# Designing a nanobody against a Myxococcales carrier domain-containing protein

Target, a carrier domain-containing protein from a Myxococcales bacterium: MNHTAEHIERLLLKEIADVCPELSASELRVDASLTADLGLDSLCLTSLFSMIKREIGAIELSSWFIRASNSGIDTIASLAEHLACAAQRRAA

Starting nanobody binder, numbered sequentially along its chain: EVQLVESGGGLVQPGGSLRLSCAASGRSISDYDMGWFRQAPGKGRELVASILSVKDVTYYPDSVEGRFTISRDNAKRMVYLQMNSLRAEDTAVYYCAADKYDLYSDTADYWGQGTQVTVSS

Nothing here is measured in a laboratory: every structure is computed, and every outcome is a prediction from the modelled interface.

## Round 1: Leu52Arg and Tyr104Arg

Problem: The starting design is our baseline. Its Leu52, in CDR2, rests against target Lys14, and its Tyr104, in CDR3, against target His7. What verdict would you give two arginines here?

Solution: Very unfavourable; predicted binding falls sharply, and no reliable pose emerges. Added positive charge may clash with target Arg10 and Lys14.

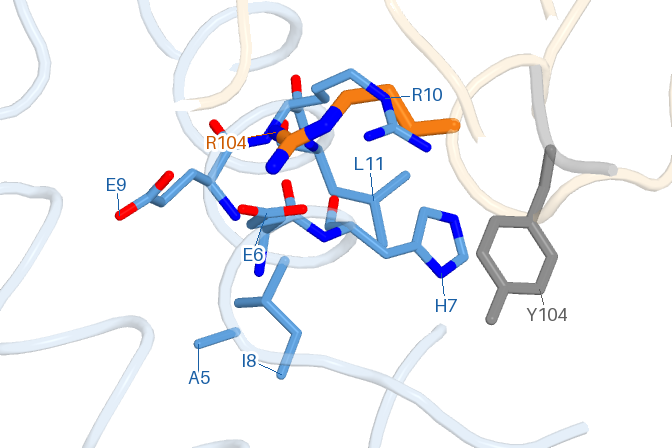
Tyr104Arg overlaid near target His7 and Arg10, with the old side chain gray, the new one orange and target residues blue. Throughout, dashed lines are the polar contacts of just the one model drawn; the text counts only contacts that most of the models share.

## Round 2: Leu52Tyr and Tyr59Thr

Problem: Binder Leu52 meets target Lys14. Tyr59, also in CDR2, hydrogen-bonds to target Glu9 and lies against Glu9, Arg10, Leu13 and Val30. Do these edits impair binding?

Solution: Yes, severely, the model predicts, and it cannot place the binder with confidence. Threonine may be too short to cover that patch, or tyrosine too bulky at 52.

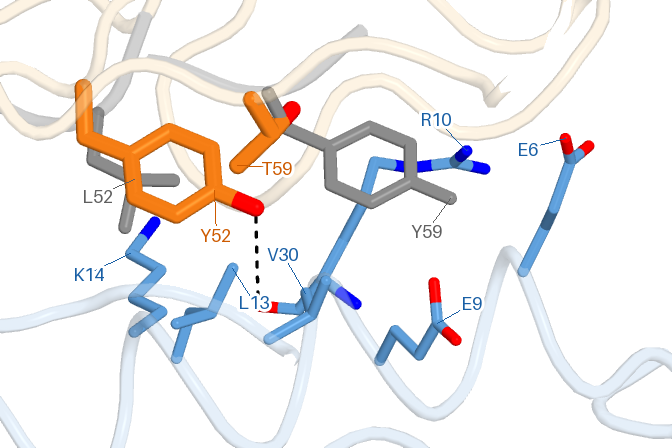
Tyr59Thr and Leu52Tyr beside target Glu9, Arg10, Leu13 and Lys14.

## Round 3: Ser50Val and Leu52Lys

Problem: In CDR2, Ser50 grazes target Arg10, while Leu52 contacts target Lys14. How do these edits change affinity?

Solution: They probably lower it greatly, with no dependable complex predicted. Lysine would put like charges together, though valine's part cannot be separated.

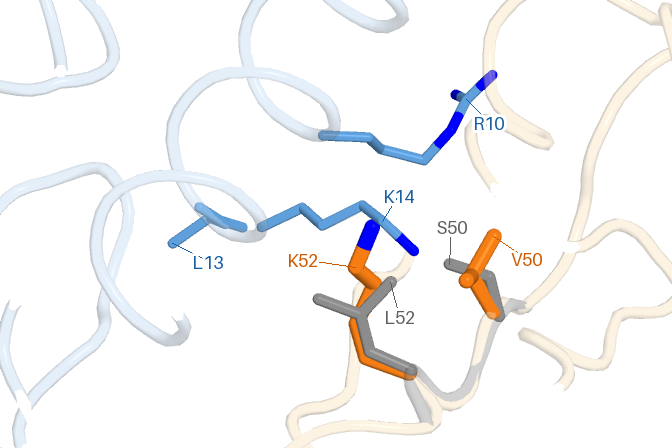
Leu52Lys and Ser50Val overlaid near target Arg10, Leu13 and Lys14.

## Round 4: Asp33Thr and Tyr59Glu

Problem: Asp33, in CDR1, forms a salt bridge with target Lys14, and Tyr59 bonds to target Glu9. Should this be considered a gain-of-binding variant?

Solution: No, it is predicted to lose heavily, and its pose is uncertain. Threonine cannot make a salt bridge, and glutamate may repel target Glu9.

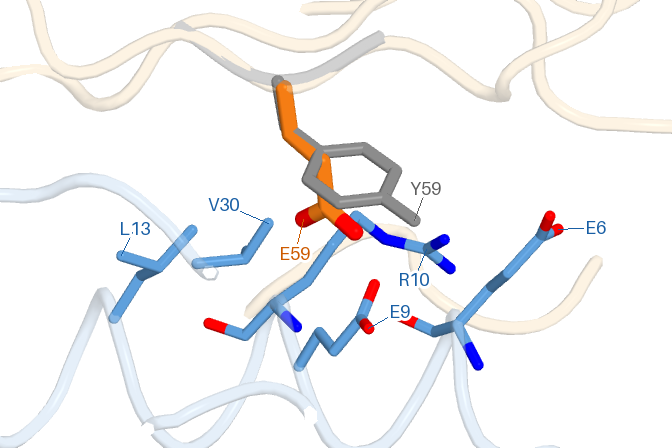
Tyr59Glu overlaid near target Glu6, Glu9 and Arg10.

## Round 5: Lys55Trp and Thr107Arg

Problem: Lys55, in CDR2, hydrogen-bonds to the backbone of target Ala17 and Cys20 and leans on Leu23. Thr107, in CDR3, has no lasting contact. Is this variant an improvement?

Solution: No, it is a large predicted regression, without a trustworthy pose. Lysine's amine probably caps backbone carbonyls where a target helix ends, a job tryptophan would do poorly.

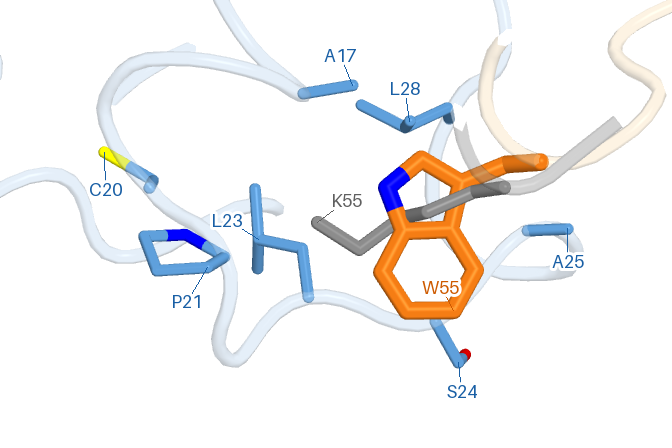
Lys55Trp beside target Ala17, Cys20 and Leu23.

## Round 6: Tyr101Arg and Asp102Gly

Problem: In CDR3, Tyr101 brushes target Lys14. Asp102 hydrogen-bonds to target His7 and sits against His7 and Leu11. What is your verdict?

Solution: Favourable; predicted binding goes up, and this becomes the baseline. Arg101 holds no steady contact, and Gly102 only skims target Lys14. Binder Tyr104 moves from target His7 to Arg10, adding a backbone hydrogen bond, while binder Lys55 reaches target Pro21. Glycine's flexibility may let the loop settle differently, but neither edit is tested alone.

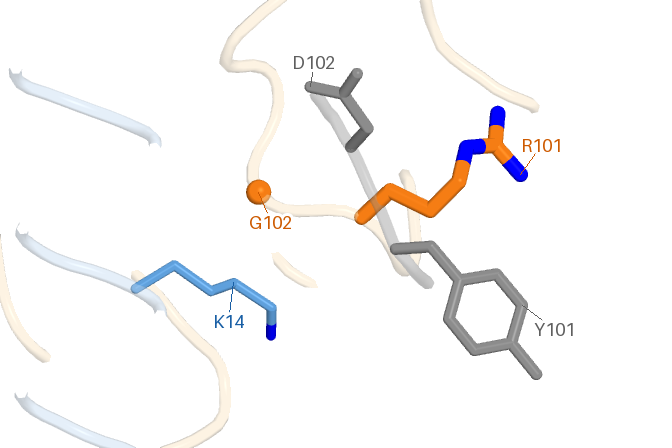
Asp102Gly and Tyr101Arg overlaid near target Lys14.

## Round 7: Tyr59Trp and Ser105Ala

Problem: Binder Tyr59 spans target Glu9, Arg10, Leu13 and Val30. Ser105, in CDR3, lightly touches target Met1 and Arg10. Do these edits impair binding?

Solution: Yes, predicted binding is impaired, so the baseline stays. Trp59 keeps the hydrogen bond to target Glu9 and reaches Glu6 but leaves Val30. Ala105 makes no stable contact, and binder Tyr104 shifts its packing from target Arg10 back to His7. The edits may disturb this arrangement of CDR3.

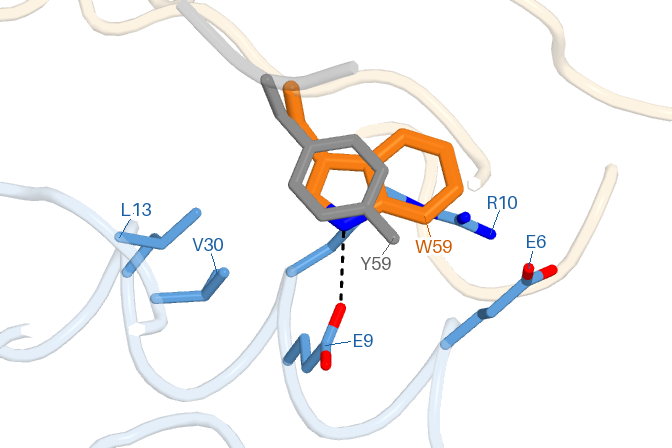
Tyr59Trp beside target Glu6, Glu9, Arg10 and Leu13.

## Round 8: Ser28Gly and Val54Pro

Problem: Ser28, in CDR1, has no persistent target contact, while Val54, in CDR2, rests on target Ala17. How do these edits change affinity?

Solution: They probably leave it about unchanged, and neither is kept. Neither new residue engages the target steadily. Binder Lys55 trades packing on target Pro21 and Leu23 for a hydrogen bond to Pro21's backbone, and binder Asp106 stops packing against target His7. Gains and losses may cancel.

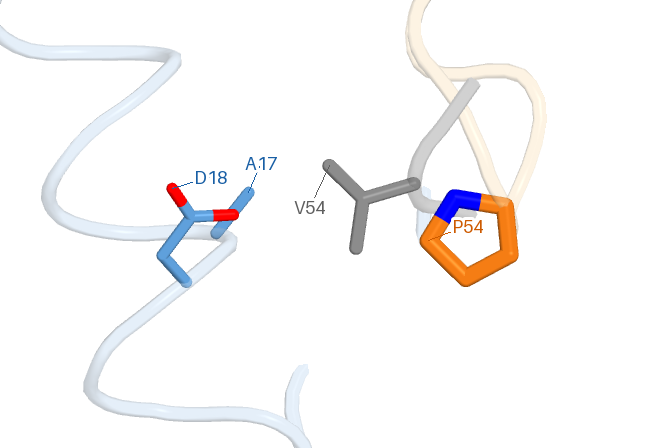
Val54Pro beside target Ala17 and Asp18.

## Round 9: Asp33Glu and Lys55Ala

Problem: Binder Asp33 pairs with target Lys14. Lys55 bonds to the backbone of target Ala17 and touches Pro21 and Leu23. Is this a gain-of-binding variant?

Solution: No, the model predicts a steep loss and finds no convincing pose. Alanine lacks lysine's reach and amine, and glutamate, though still acidic, may be too long.

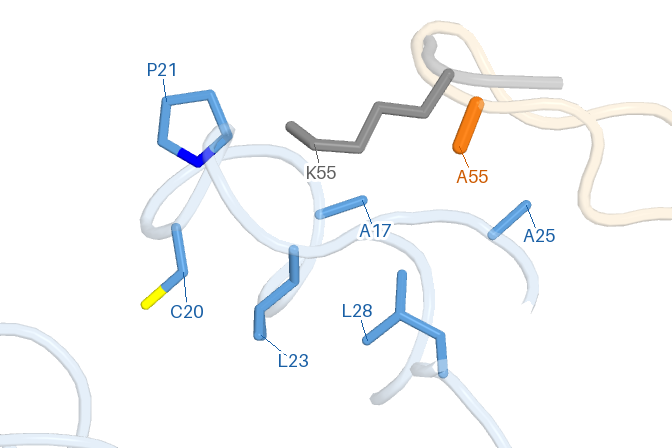
Lys55Ala beside target Ala17, Pro21 and Leu23.

## Round 10: Tyr104Leu and Asp106Tyr

Problem: Binder Tyr104 lies against target Met1, Arg10 and Leu11, with a backbone hydrogen bond to Arg10. Its CDR3 neighbour Asp106 hydrogen-bonds to and packs against target His7, and salt-bridges Arg10. Does this variant improve binding?

Solution: No, it is a predicted regression. Leu104 keeps only the backbone bond, and Tyr106 touches only target Met1. Extra CDR2 packing apparently fails to repay the lost contacts, including the salt bridge.

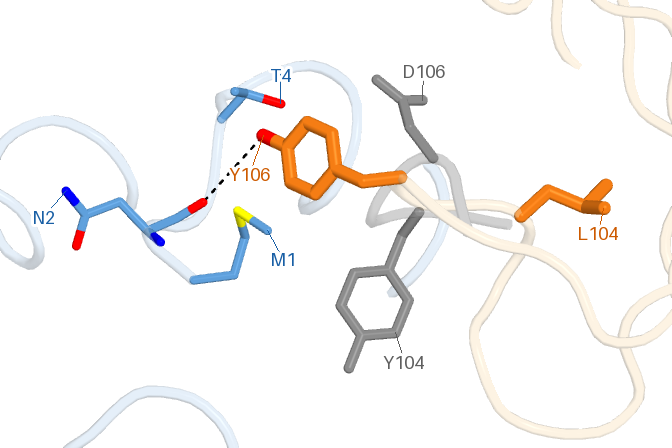
Tyr104Leu and Asp106Tyr overlaid near target Met1, Asn2 and Thr4.

## Round 11: Val54Pro and Tyr104Asp

Problem: Binder Val54 contacts target Ala17, and Tyr104 covers target Met1, Arg10 and Leu11. What verdict would you give this pair?

Solution: Very favourable; predicted binding rises sharply, giving a new baseline. Pro54 nestles against target Ala17 and Asp18, while Asp104 merely brushes His7. Binder Leu52 gains target Arg10 and Leu13, and binder Asp33 packs against target Lys14, although binder Tyr59 loses target Leu13 and binder Asp106 loses target His7.

Proline brought no gain alongside Ser28Gly, so aspartate or the combination may matter. An acid could suit this basic patch, but Asp104 shows no salt bridge.

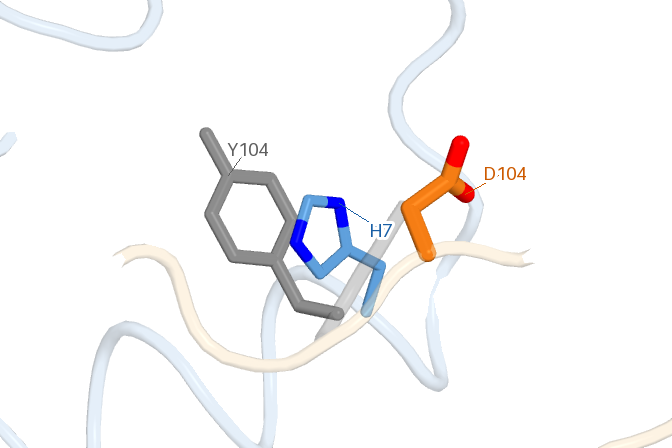
Tyr104Asp overlaid near target His7.

## Round 12: Asp33Trp and Lys55Ser

Problem: Binder Asp33 packs and pairs with target Lys14. Lys55 now bonds to the backbone of target Ala17, Cys20 and Leu23. Do these edits impair binding?

Solution: Yes, drastically in the prediction, which offers no secure pose. Tryptophan removes the charge pair, and serine is probably too short to reach those backbone groups.

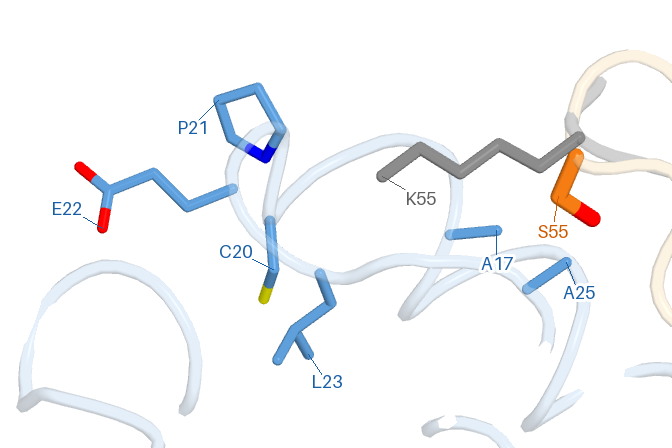
Lys55Ser overlaid near target Ala17, Cys20 and Leu23.

## Round 13: Ser50Ala and Pro54Phe

Problem: Binder Ser50 skims target Arg10, and Pro54 fits against target Ala17 and Asp18. How do these edits change affinity?

Solution: They probably lower it a great deal, and the modelled placement becomes unreliable. Phenylalanine may crowd the helix, although losing serine's hydroxyl could also matter.

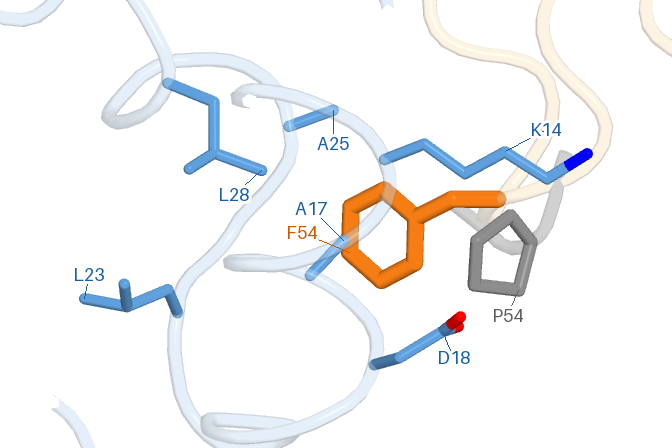
Pro54Phe beside target Lys14, Ala17 and Asp18.

## Round 14: Pro54Val and Lys55Gly

Problem: Binder Pro54 touches target Ala17 and Asp18, next to Lys55 and its hydrogen bonds to the target backbone. Should this count as a gain-of-binding variant?

Solution: No, a large loss is predicted, with no credible pose. Glycine removes the amine, and both edits may loosen CDR2.

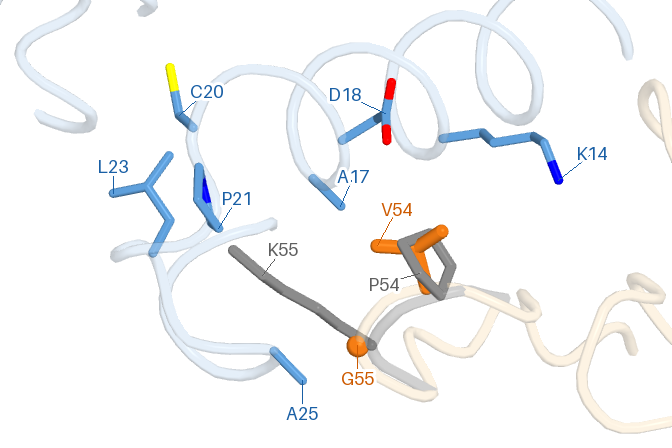
Lys55Gly and Pro54Val beside target Ala17, Asp18, Cys20 and Leu23.

## Round 15: Tyr59Trp and Ser105Ala

Problem: Binder Tyr59 now contacts target Glu9, Arg10 and Val30, hydrogen-bonding to Glu9. Ser105 has no steady partner. Is this variant an improvement on the present baseline?

Solution: Yes, a predicted improvement, and both edits carry forward. Trp59 packs against target Glu6 and Arg10 and keeps the Glu9 bond, while Ala105 stays unengaged.

The same pair hurt in round 7, before the binder had Pro54 and Asp104. Perhaps tryptophan's broad ring helps once there is no Tyr104 to displace. An edit's value depends on its background.

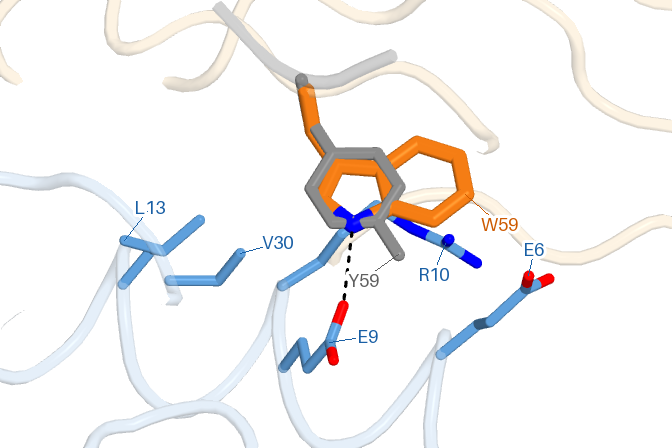
Tyr59Trp beside target Glu6, Glu9 and Arg10.

## Round 16: Trp59His and Leu103Gly

Problem: Binder Trp59 covers target Glu6 and Arg10 and bonds to Glu9. Leu103, in CDR3, hydrogen-bonds through its backbone to target Arg10. What is your verdict?

Solution: Very unfavourable; predicted binding plunges, and the pose is in doubt. Histidine offers less surface, and a second consecutive glycine may leave CDR3 too floppy.

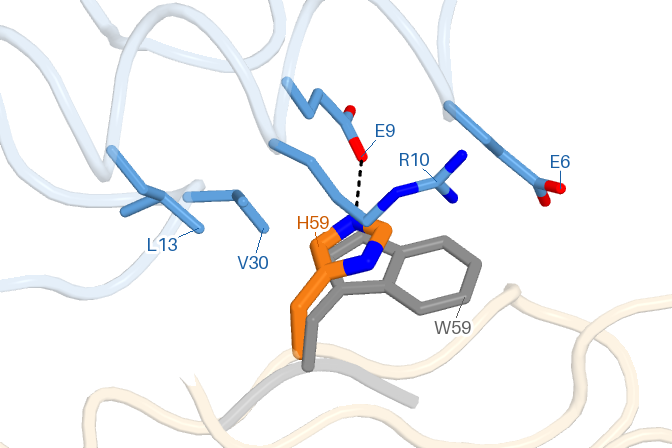
Trp59His beside target Glu6, Glu9 and Arg10.

## Round 17: Pro54Val and Arg101Phe

Problem: Binder Pro54 rests on target Ala17 and Asp18, and Arg101 makes a backbone hydrogen bond with target His7. Do these edits impair binding?

Solution: Yes, predicted binding is badly impaired. Val54 reaches only target Ala17, and Phe101 just grazes Lys14. Binder Asp33 and Leu52 also lose the packing gained in round 11, which suggests that the loops sit less snugly, though either edit could be responsible.

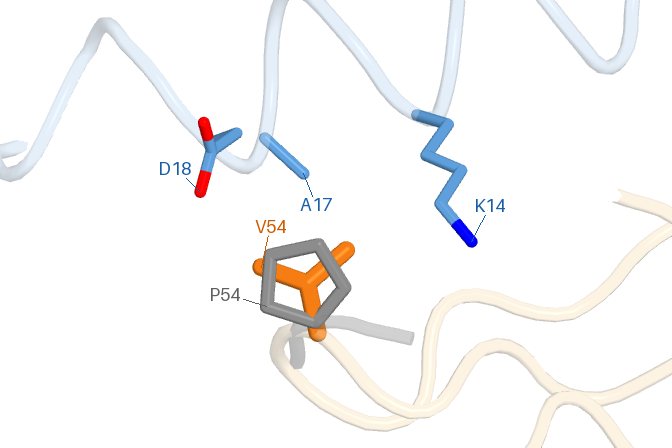
Pro54Val beside target Lys14, Ala17 and Asp18.

## What this target wants

The best design comes from round 15. It carries Val54Pro, Tyr59Trp, Tyr101Arg, Asp102Gly, Tyr104Asp and Ser105Ala, and is predicted to bind far better than the start, with a confidently modelled interface.

Final sequence: EVQLVESGGGLVQPGGSLRLSCAASGRSISDYDMGWFRQAPGKGRELVASILSPKDVTWYPDSVEGRFTISRDNAKRMVYLQMNSLRAEDTAVYYCAADKRGLDADTADYWGQGTQVTVSS

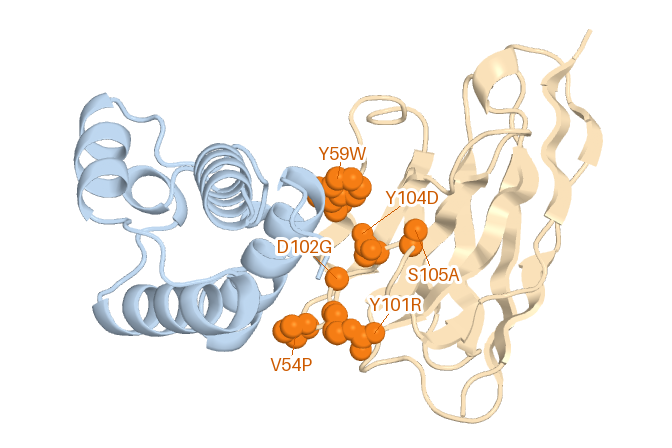
The final complex, with the target pale blue, the binder pale orange and the changed side chains as orange spheres.

Because the edits come in pairs, preferences at single positions are inferences. The predictions favor a binder that grips the target helix around Arg10 and Lys14. Its short, acidic Asp33 pairs with target Lys14. Its aliphatic Leu47, Leu52 and Val57 together cover target Arg10, Leu13, Lys14, Ala25 and Leu28.

At the helix's end, the predictions favor a compact Pro54 against target Ala17 and Asp18, and Lys55, whose long side chain reaches the backbone of the following target loop. Binder position 59 suits a large aromatic that can hydrogen-bond to target Glu9, with tryptophan preferred only in the later background. In CDR3, Arg101, Gly102 and Leu103 bond through their backbones to target His7 and Arg10, and a small acid at 104 does well alongside Pro54.

The predictions argue against replacing binder Asp33 or Lys55, putting positive charge or extra bulk at 52, placing a large ring at 54, or shrinking the side chain at 59.